Mutating a nanobody against a DUF493 domain-containing protein

The surface this nanobody covers is made of two helical stretches and the loops beside them, with hydrophobic, polar and acidic side chains on display. The target is a DUF493 domain-containing protein from an unclassified member of the Bacteroidota, and the sequence here may be just one domain of it. All structures and binding outcomes below are computed predictions, and none is an experimental measurement.

Target sequence: MESKSLDYNNLLFHLVKDFSWPNEYMFKFIVPFDVSSLNELKALFHSKAKVSHRESKNGKYISLTALQIMENPDEVIEIYLKAEKIKDIIAL

Starting nanobody: QVQLVESGGGLVQAGGSLRLSCAASGRTSSVYSYGWFRQAPGKERDIVAAILTKTRVTYYADSVKGRFTISRDNAKNTVYLQMNSLKPEDTAVYYCNALYYDGLKGESSESWGQGTQVTVSS

Backbone model:
């Protein structure tokens, strides 16, 4: 597996216990600095999402933040599962 | 709204096994999470396990990891908790929980069963 797996046990605990739904959920990811990785990541979010990104000071990585209205924990988990397929991605 | 009825509790010796069932009825198509919680005397109700209905991602409390398994039979609208290698510390009332989208409120709501007693003797 080219990217590290998210700890879904802890994530699910927080999504169920600490949030109410629907919720404007904040996603944070780091990917390698290339157009393909950034485009794959942006495609996970719908057009109404508030997406921003910046490159690292050394130019090797892109940090992306997305704010999207999510209806339930399942939809959040689905985005993380899709994101895991992106090479060398880190979920924060 | 969603109604939940637990069953399968009882008295068992340490090291034994039990399988709890939670029958769900009503607007079950709107449920996005089922869970098992437990409450020992004088303690707060604590989460034991949970399962998401679409992705089937699961959660387990550290104290039960590797011993308990949550599962779901969609055709029967039933959630199970298989409890193996039971310890006296597992003695509690076990409650089924459902989290669902309430279209009338436009927000999440939850339902609880009445609970089923599990007693593990040493």
């Amino acid at each position: 597996m080219e990217s590290k797996s998210l700890d879904y046990n802890n994530l699910l605990f927080h999504l169920v216990k600490d949030f109410s739904w629907p919720n404007e959920y904040m996603f944070k990811f780091i990917v390698p600095f290339d157009v393909s990785s950034l485009n794959e990541l942006k495609a996970l979010f719908h057009s109404k999402a508030k997406v921003s990104h910046r490159e690292s000071k050394n130019g090797k990585y892109i940090s992306l933040t997305a704010l999207q209205i999510m209806e339930n924990p399942d939809e959040v988990i689905e985005i993380y599962l899709k994101a895991e397929k992106i090479k060398d991605i880190i979920a924060l | 709204q969603v109604q939940l009825v637990e069953s399968g509790g009882g008295l068992v010796q340490a090291g034994g096994s039990l399988r709890l069932s939670c029958a769900a009825s009503g607007r079950t198509s709107s449920v996005y999470s089922y869970g098992w919680f437990r409450q020992a005397p004088g303690k707060e109700r604590d989460i034991v396990a949970a399962i998401l209905t679409k992705t089937r991602v699961t959660y387990y409390a550290d104290s039960v990891k590797g011993r308990f398994t949550i599962s779901r039979d969609n055709a029967k609208n039933t959630v199970y908790l298989q409890m193996n290698s039971l310890k006296p510390e597992d003695t509690a009332v076990y409650y089924c929980n459902a989290l669902y989208y309430d279209g009338l409120k436009g927000e999440s709501s939850e339902s609880w069963g009445q609970g089923t007693q599990v007693t593990v003797s040493s």

Residues are numbered sequentially along each chain, so nanobody positions follow no antibody numbering scheme. At the start, the nanobody's CDR2 loop lies across the target helices, which carry Asn9, Leu12 and Phe13 in one stretch and Pro73, Asp74, Ile77, Glu78 and Leu81 in the other. CDR1 meets the target's Asn72 and Pro73, and CDR3 reaches its Val16, Trp21 and Pro22. Each variant is built from the current lead, the best design so far, and compared with it. Mutations are always in the nanobody.

1. Glycine in place of Ser30, in CDR1. One would expect this variant, compared with the starting design, to bind the target more tightly. Neither serine nor glycine keeps a steady contact with the target here, so the contacts do not explain the gain. Glycine allows more backbone conformations and may help the loop settle. The variant becomes the current lead.

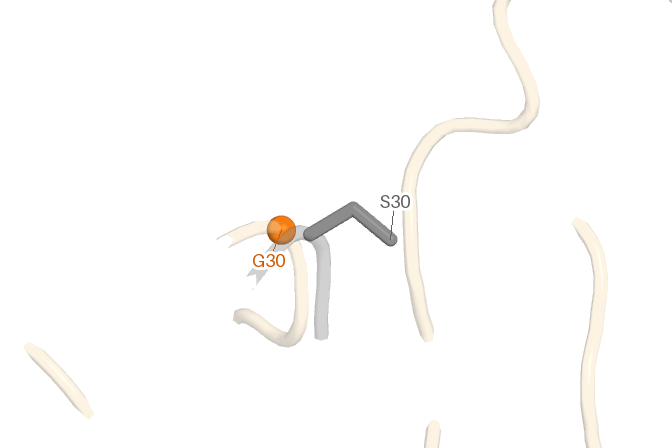
Glycine in place of Ser30, with no target residue near enough to draw; close-ups show the old side chain in gray, the new one in orange and target residues in blue. In every panel, a dashed line is a polar contact in that particular model; the text goes by what most predictions agree on, which may be fewer bonds.

2. Isoleucine in place of Val57 in CDR2, with lysine in place of Tyr101 in CDR3: a worse binder, by prediction. Val57 touches the target's Tyr8 and Ile77, whereas isoleucine keeps only Ile77. Lys101 forms a salt bridge with the target's Glu71 but gives up the tyrosine's contact with Pro22. An exposed charge pair may not repay the lost nonpolar contact, though the two mutations cannot be judged separately. Neither is kept.

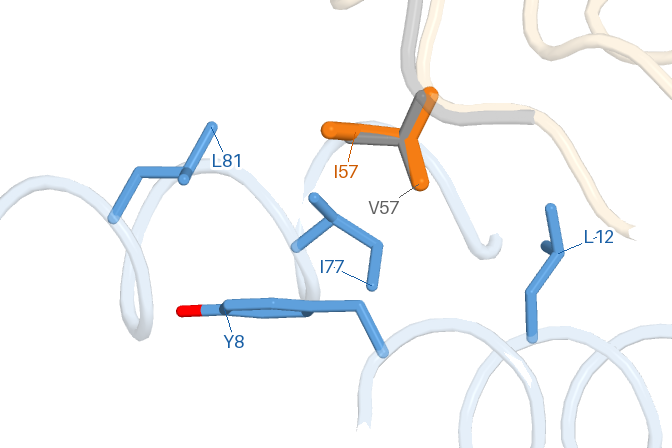
Isoleucine in place of Val57, with target residues Tyr8, Leu12, Ile77 and Leu81.

3. Against the target, histidine in place of Tyr32 makes for a worse predicted binder. In the current lead, this CDR1 tyrosine rests against the target's Asn72 and Pro73, and aromatic rings often sit well on proline. Histidine is a smaller, more polar ring and may hold that spot less well in this design. The variant has no reliable placement on the target, so that remains a guess. Tyr32 stays.

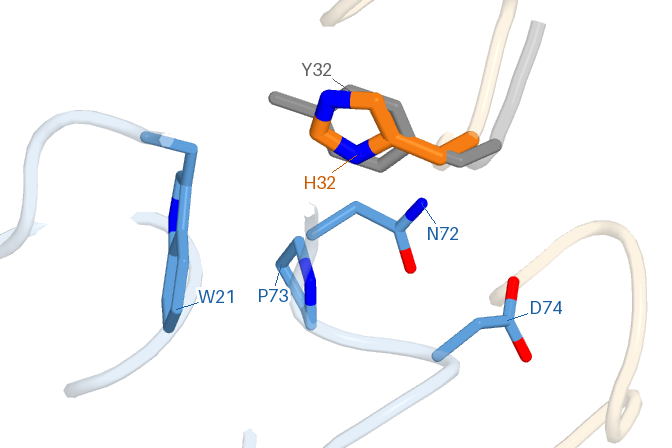
Histidine in place of Tyr32, with target residues Trp21, Asn72, Pro73 and Asp74.

4. With tyrosine in place of Thr55, one would expect the variant to bind far more weakly than the current lead. This CDR2 threonine hydrogen-bonds to the target's Asp74 through both backbone and side chain, while fitting against Ile77, Glu78 and Leu81. Tyrosine also has a hydroxyl, but at the far end of a bulky ring, where it probably cannot serve the same purpose. No dependable complex emerges, and the mutation is dropped.

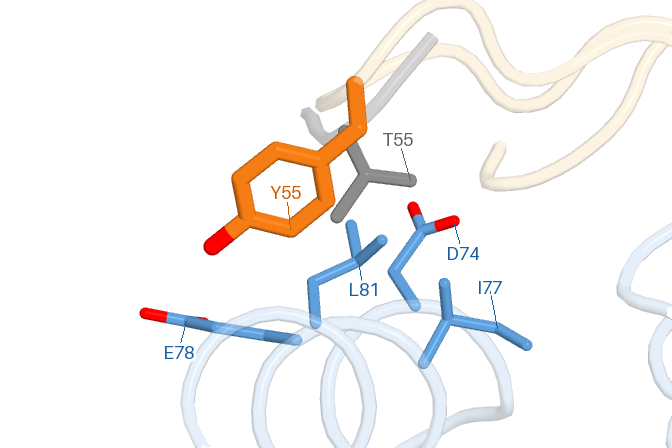
Tyrosine in place of Thr55, with target residues Asp74, Ile77, Glu78 and Leu81.

5. Serine in place of Lys54: a far worse binder in the prediction. The CDR2 lysine lies along the target's Asp74, hydrogen-bonds to it through the backbone and forms a salt bridge with Glu78. Serine could keep the backbone bond, but it has neither the reach nor the positive charge that suits this acidic patch. That is a likely reason why the variant finds no settled position. Lys54 is retained.

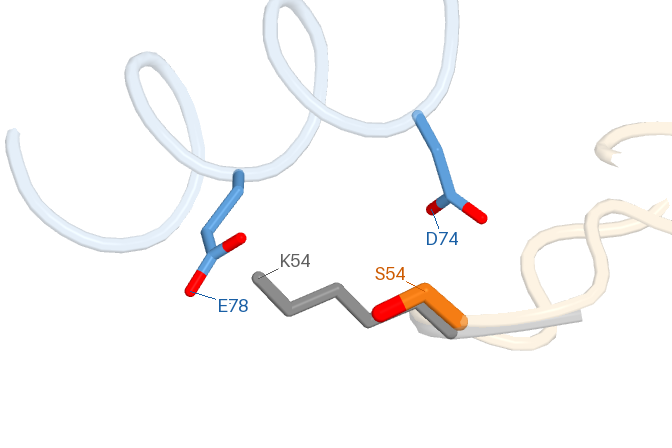
Serine in place of Lys54, with target residues Asp74 and Glu78.

6. Phenylalanine in place of Leu52, together with asparagine in place of Val57, makes for a far worse predicted binder. Both positions are in CDR2. Leu52 nestles among the target's Leu12, Pro73, Asp74 and Ile77, and Val57 meets Tyr8 and Ile77. A rigid ring may crowd the first site, and a polar amide is a poor match for the hydrophobic second one. The variant's placement is too uncertain to read, and either mutation could be responsible. Both are set aside.

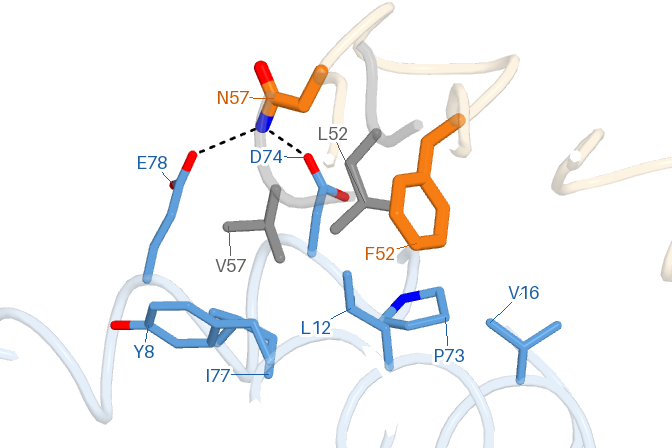
Phenylalanine in place of Leu52 and asparagine in place of Val57, with target residues including Tyr8, Leu12, Pro73, Asp74 and Ile77.

7. One would expect the variant with isoleucine in place of Thr55 to bind much more weakly than the current lead. Isoleucine branches as threonine does and could in principle lean on the target's Ile77 and Leu81, but it has no hydroxyl for Asp74. No trustworthy bound structure results. Taken with the tyrosine variant, this suggests that the position needs a small side chain with a hydrogen-bond donor close to the backbone. Thr55 stays.

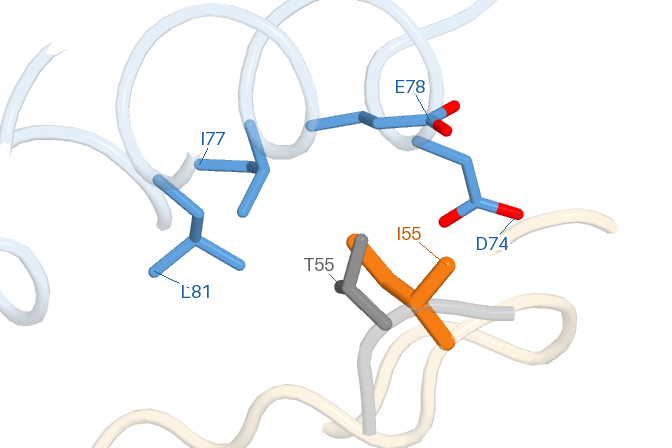
Isoleucine in place of Thr55, with target residues Asp74, Ile77, Glu78 and Leu81.

8. Phenylalanine in place of Val57: a better binder, as modelled. The ring keeps the valine's contacts with the target's Tyr8 and Ile77 and extends to Leu12 and Leu81, spanning the hydrophobic surface shared by the two helices. Fuller coverage of that surface probably accounts for the gain.

The neighbouring nanobody residues adjust. Tyr32 picks up the target's Trp21, while Leu52 loses touch with Ile77, Thr55 loses Leu81, and the backbone of Thr53 no longer hydrogen-bonds to Asp74. This variant becomes the current lead.

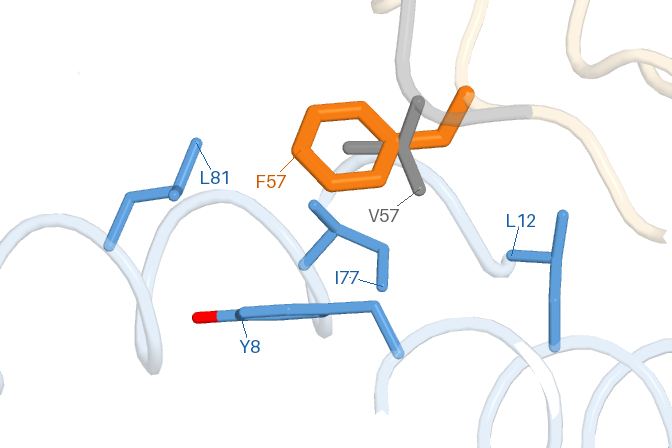
Phenylalanine in place of Val57, with target residues Tyr8, Leu12, Ile77 and Leu81.

9. Against the target, leucine in place of Phe57 makes for a far worse predicted binder. Leucine is hydrophobic too, but lacks the broad, flat face that phenylalanine lays across the target's Tyr8, Leu12, Ile77 and Leu81, and the variant cannot be placed with confidence. Since the smaller valine does support a defined complex, shape seems to matter here as well as size. Phe57 is kept.

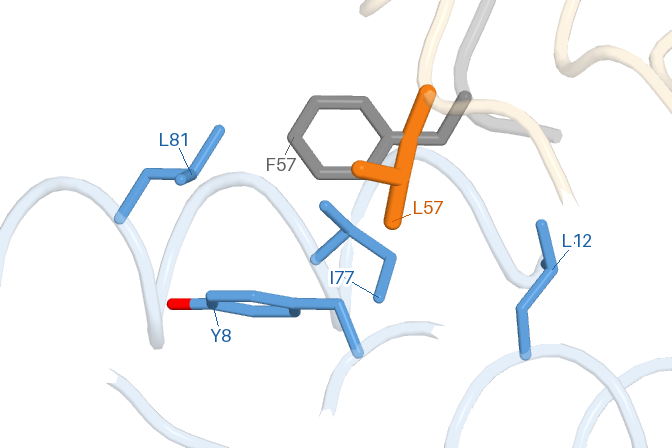
Leucine in place of Phe57, with target residues Tyr8, Leu12, Ile77 and Leu81.

10. With arginine in place of Lys54, one would expect the variant to bind about as tightly as the current lead. Arginine preserves the backbone hydrogen bond and side-chain contact with the target's Asp74. It also forms a salt bridge with Glu78, which lysine makes in some modelled complexes but not in this comparison. The two long, positive side chains appear roughly interchangeable, and the current lead keeps its lysine.

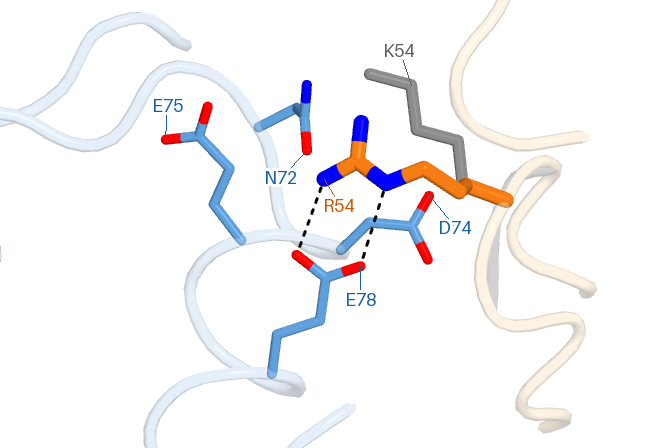
Arginine in place of Lys54, with target residues Asn72, Asp74, Glu75 and Glu78.

11. Alanine in place of Ser33 in CDR1, with glutamate in place of Asp102 in CDR3: a far worse binder, by prediction. Ser33 only grazes the target's Val16, and Asp102 has no lasting contact with the target, yet the variant yields no reliable complex. The contacts do not account for this. One or both residues may help to shape the nanobody's own loops. Neither mutation goes forward.

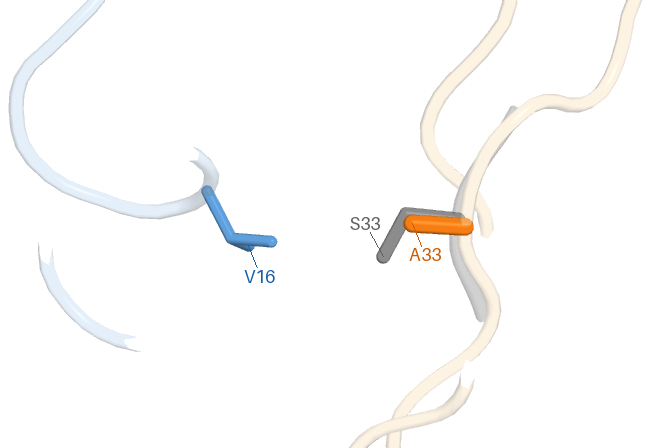
Alanine in place of Ser33, with target residue Val16.

12. Aspartate in place of Tyr32, along with lysine in place of Gly106, makes for a far worse predicted binder. Tyr32 now lies against the target's Trp21, Asn72 and Pro73, while Gly106 in CDR3 just brushes Pro22. Aspartate removes the ring and brings negative charge to an already acidic region, and lysine adds bulk where there was no side chain. Either could explain why the variant has no well-defined position. The current lead is unchanged.

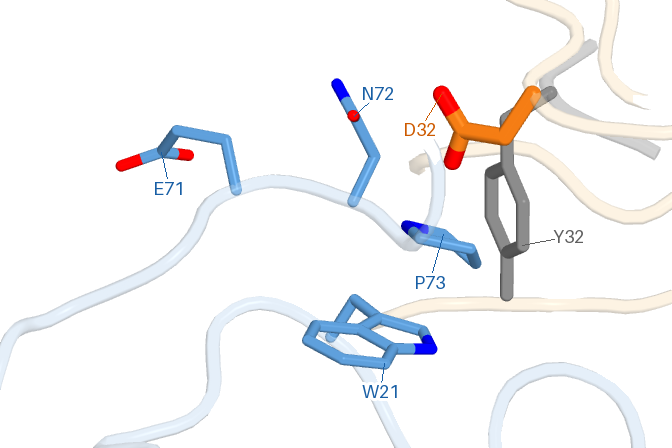
Aspartate in place of Tyr32, with target residues Trp21, Glu71, Asn72 and Pro73.

13. One would expect the variant with histidine in place of Tyr32 and serine in place of Tyr101 to bind more tightly than the current lead. His32 keeps the tyrosine's contacts with the target's Trp21, Asn72 and Pro73. Ser101 leaves Pro22, moves against Trp21 and hydrogen-bonds to the backbone of Glu71. Meanwhile the nanobody's Ser108 loses its backbone-to-backbone hydrogen bond with Trp21.

Histidine alone fares worse in variant 3, so its effect seems to depend on its surroundings, which now include Phe57 and Ser101. The small serine may let CDR3 sit closer to the target's loops, but the gain can be assigned only to the pair. Both mutations enter the current lead.

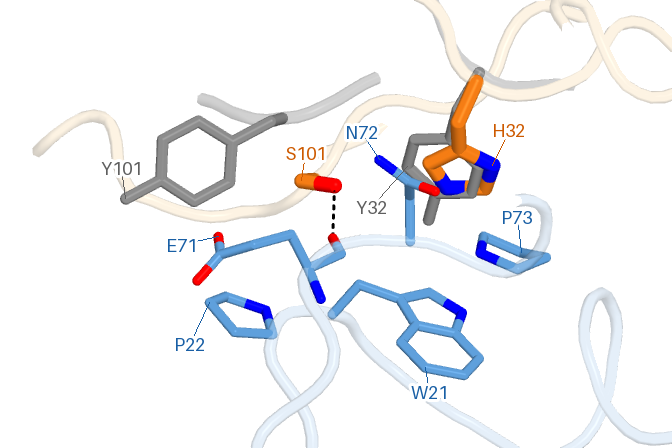
Histidine in place of Tyr32 and serine in place of Tyr101, with target residues Trp21, Pro22, Glu71, Asn72 and Pro73.

14. Arginine in place of Lys54, with threonine in place of Tyr100: a better binder in the prediction. Arginine reproduces the lysine's contacts with the target's Asp74 and its salt bridge with Glu78. Position 100, in CDR3, has no steady target contact before or after, so the contacts leave the gain unexplained. Arginine alone makes little difference in variant 10, which hints at an indirect contribution from threonine, but that comparison uses an earlier lead. Both mutations are carried forward.

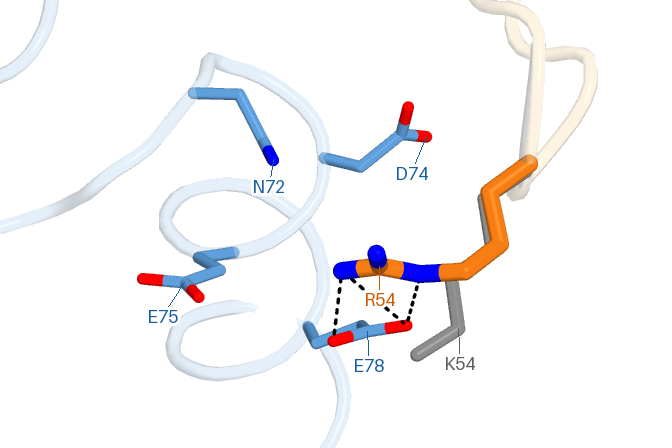
Arginine in place of Lys54, with target residues Asn72, Asp74, Glu75 and Glu78.

15. Against the target, alanine in place of Phe57 with isoleucine in place of Ser101 makes for a far worse predicted binder. Alanine is too short to cover the target's Tyr8, Leu12, Ile77 and Leu81, and isoleucine cannot make the serine's hydrogen bond to the Glu71 backbone. The variant has no credible placement. Losing the ring is a plausible cause, given the leucine result, but the two mutations are not separated. Both are dropped.

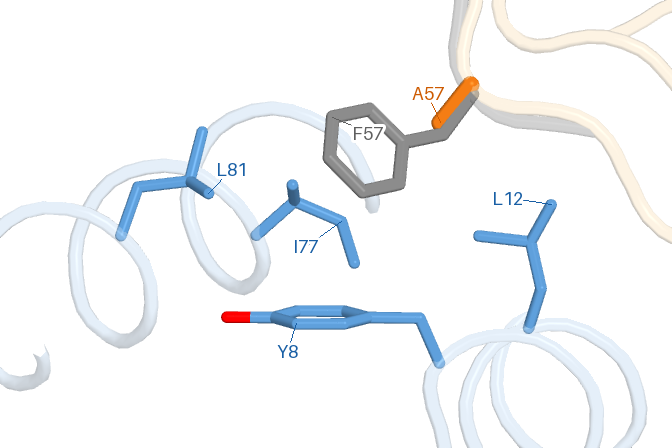
Alanine in place of Phe57, with the variant laid onto the earlier design's pose beside target residues Tyr8, Leu12, Ile77 and Leu81.

16. With proline in place of Thr55, one would expect the variant to bind far more weakly than the current lead. Thr55 still hydrogen-bonds to the target's Asp74 and touches Ile77 and Glu78. Proline has neither a hydroxyl nor a backbone NH to donate, and its ring may distort the CDR2 turn. As with tyrosine and isoleucine, no convincing complex forms, and threonine remains.

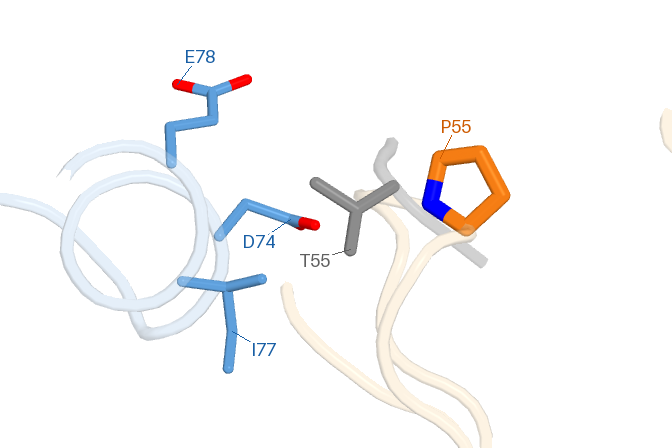
Proline in place of Thr55, with the variant laid onto the earlier design's pose beside target residues Asp74, Ile77 and Glu78.

17. Tryptophan in place of Tyr59: a far worse binder, as modelled. This CDR2 tyrosine lies against the target's Asn9, Leu12 and Phe13. Tryptophan is also aromatic, but its wider double ring may not fit against that helix. The variant's position is too doubtful to confirm a clash. Tyr59 is kept.

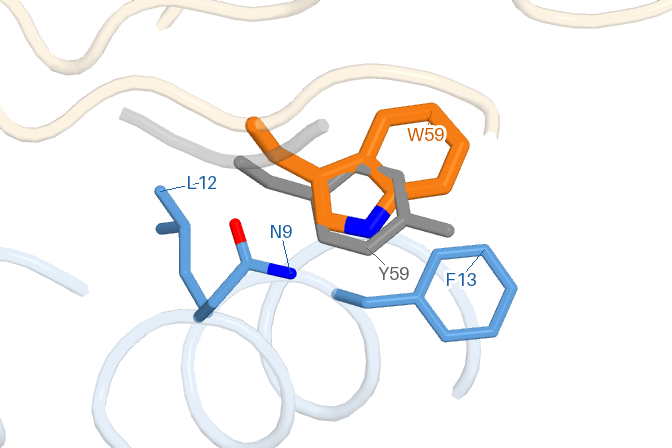
Tryptophan in place of Tyr59, with target residues Asn9, Leu12 and Phe13.

The best design overall is variant 14, which differs from the start by Gly30, His32, Arg54, Phe57, Thr100 and Ser101. It is predicted to bind far better than the starting nanobody, although its modelled interface carries only moderate confidence.

Final nanobody: QVQLVESGGGLVQAGGSLRLSCAASGRTSGVHSYGWFRQAPGKERDIVAAILTRTRFTYYADSVKGRFTISRDNAKNTVYLQMNSLKPEDTAVYYCNALTSDGLKGESSESWGQGTQVTVSS

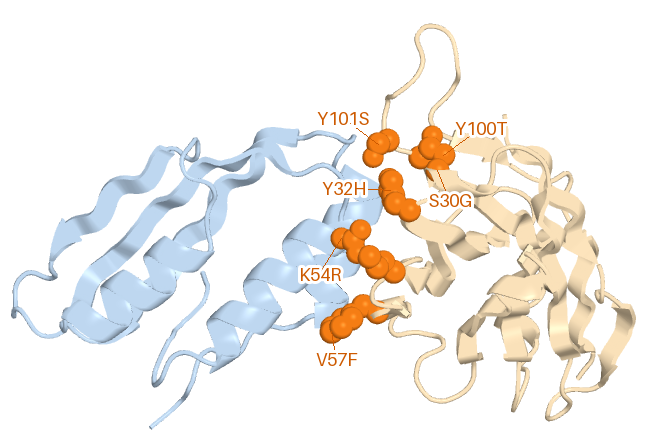
The whole final complex, with the target in pale blue, the nanobody in pale orange and the side chains that differ from the start as orange spheres.

The predictions favor a binder whose CDR2 matches both the hydrophobic and the acidic parts of the target's helices. On the hydrophobic part, they favor phenylalanine at nanobody position 57, spanning the target's Tyr8, Leu12, Ile77 and Leu81, flanked by Leu52 and Tyr59. On the acidic part, they favor threonine at 55 to hydrogen-bond with the target's Asp74, and lysine or arginine at 54 to reach Glu78.

At the target's loops, the favored combination is histidine at 32, against Trp21, Asn72 and Pro73, with serine at 101 bonding to the Glu71 backbone. Gly30 and Thr100 accompany predicted gains without steady target contact. The final model also has the nanobody's Ile47 against the target's Phe13, Leu99 against Val16, and backbone hydrogen bonds from Tyr60 to Asn9 and from Asp102 to Trp21, none of them tested in isolation.

The predictions disfavor serine at 54, tyrosine, isoleucine or proline at 55, leucine at 57 and tryptophan at 59. Alanine or asparagine at 57, phenylalanine at 52 and aspartate at 32 also look unpromising, though each appears only alongside another mutation.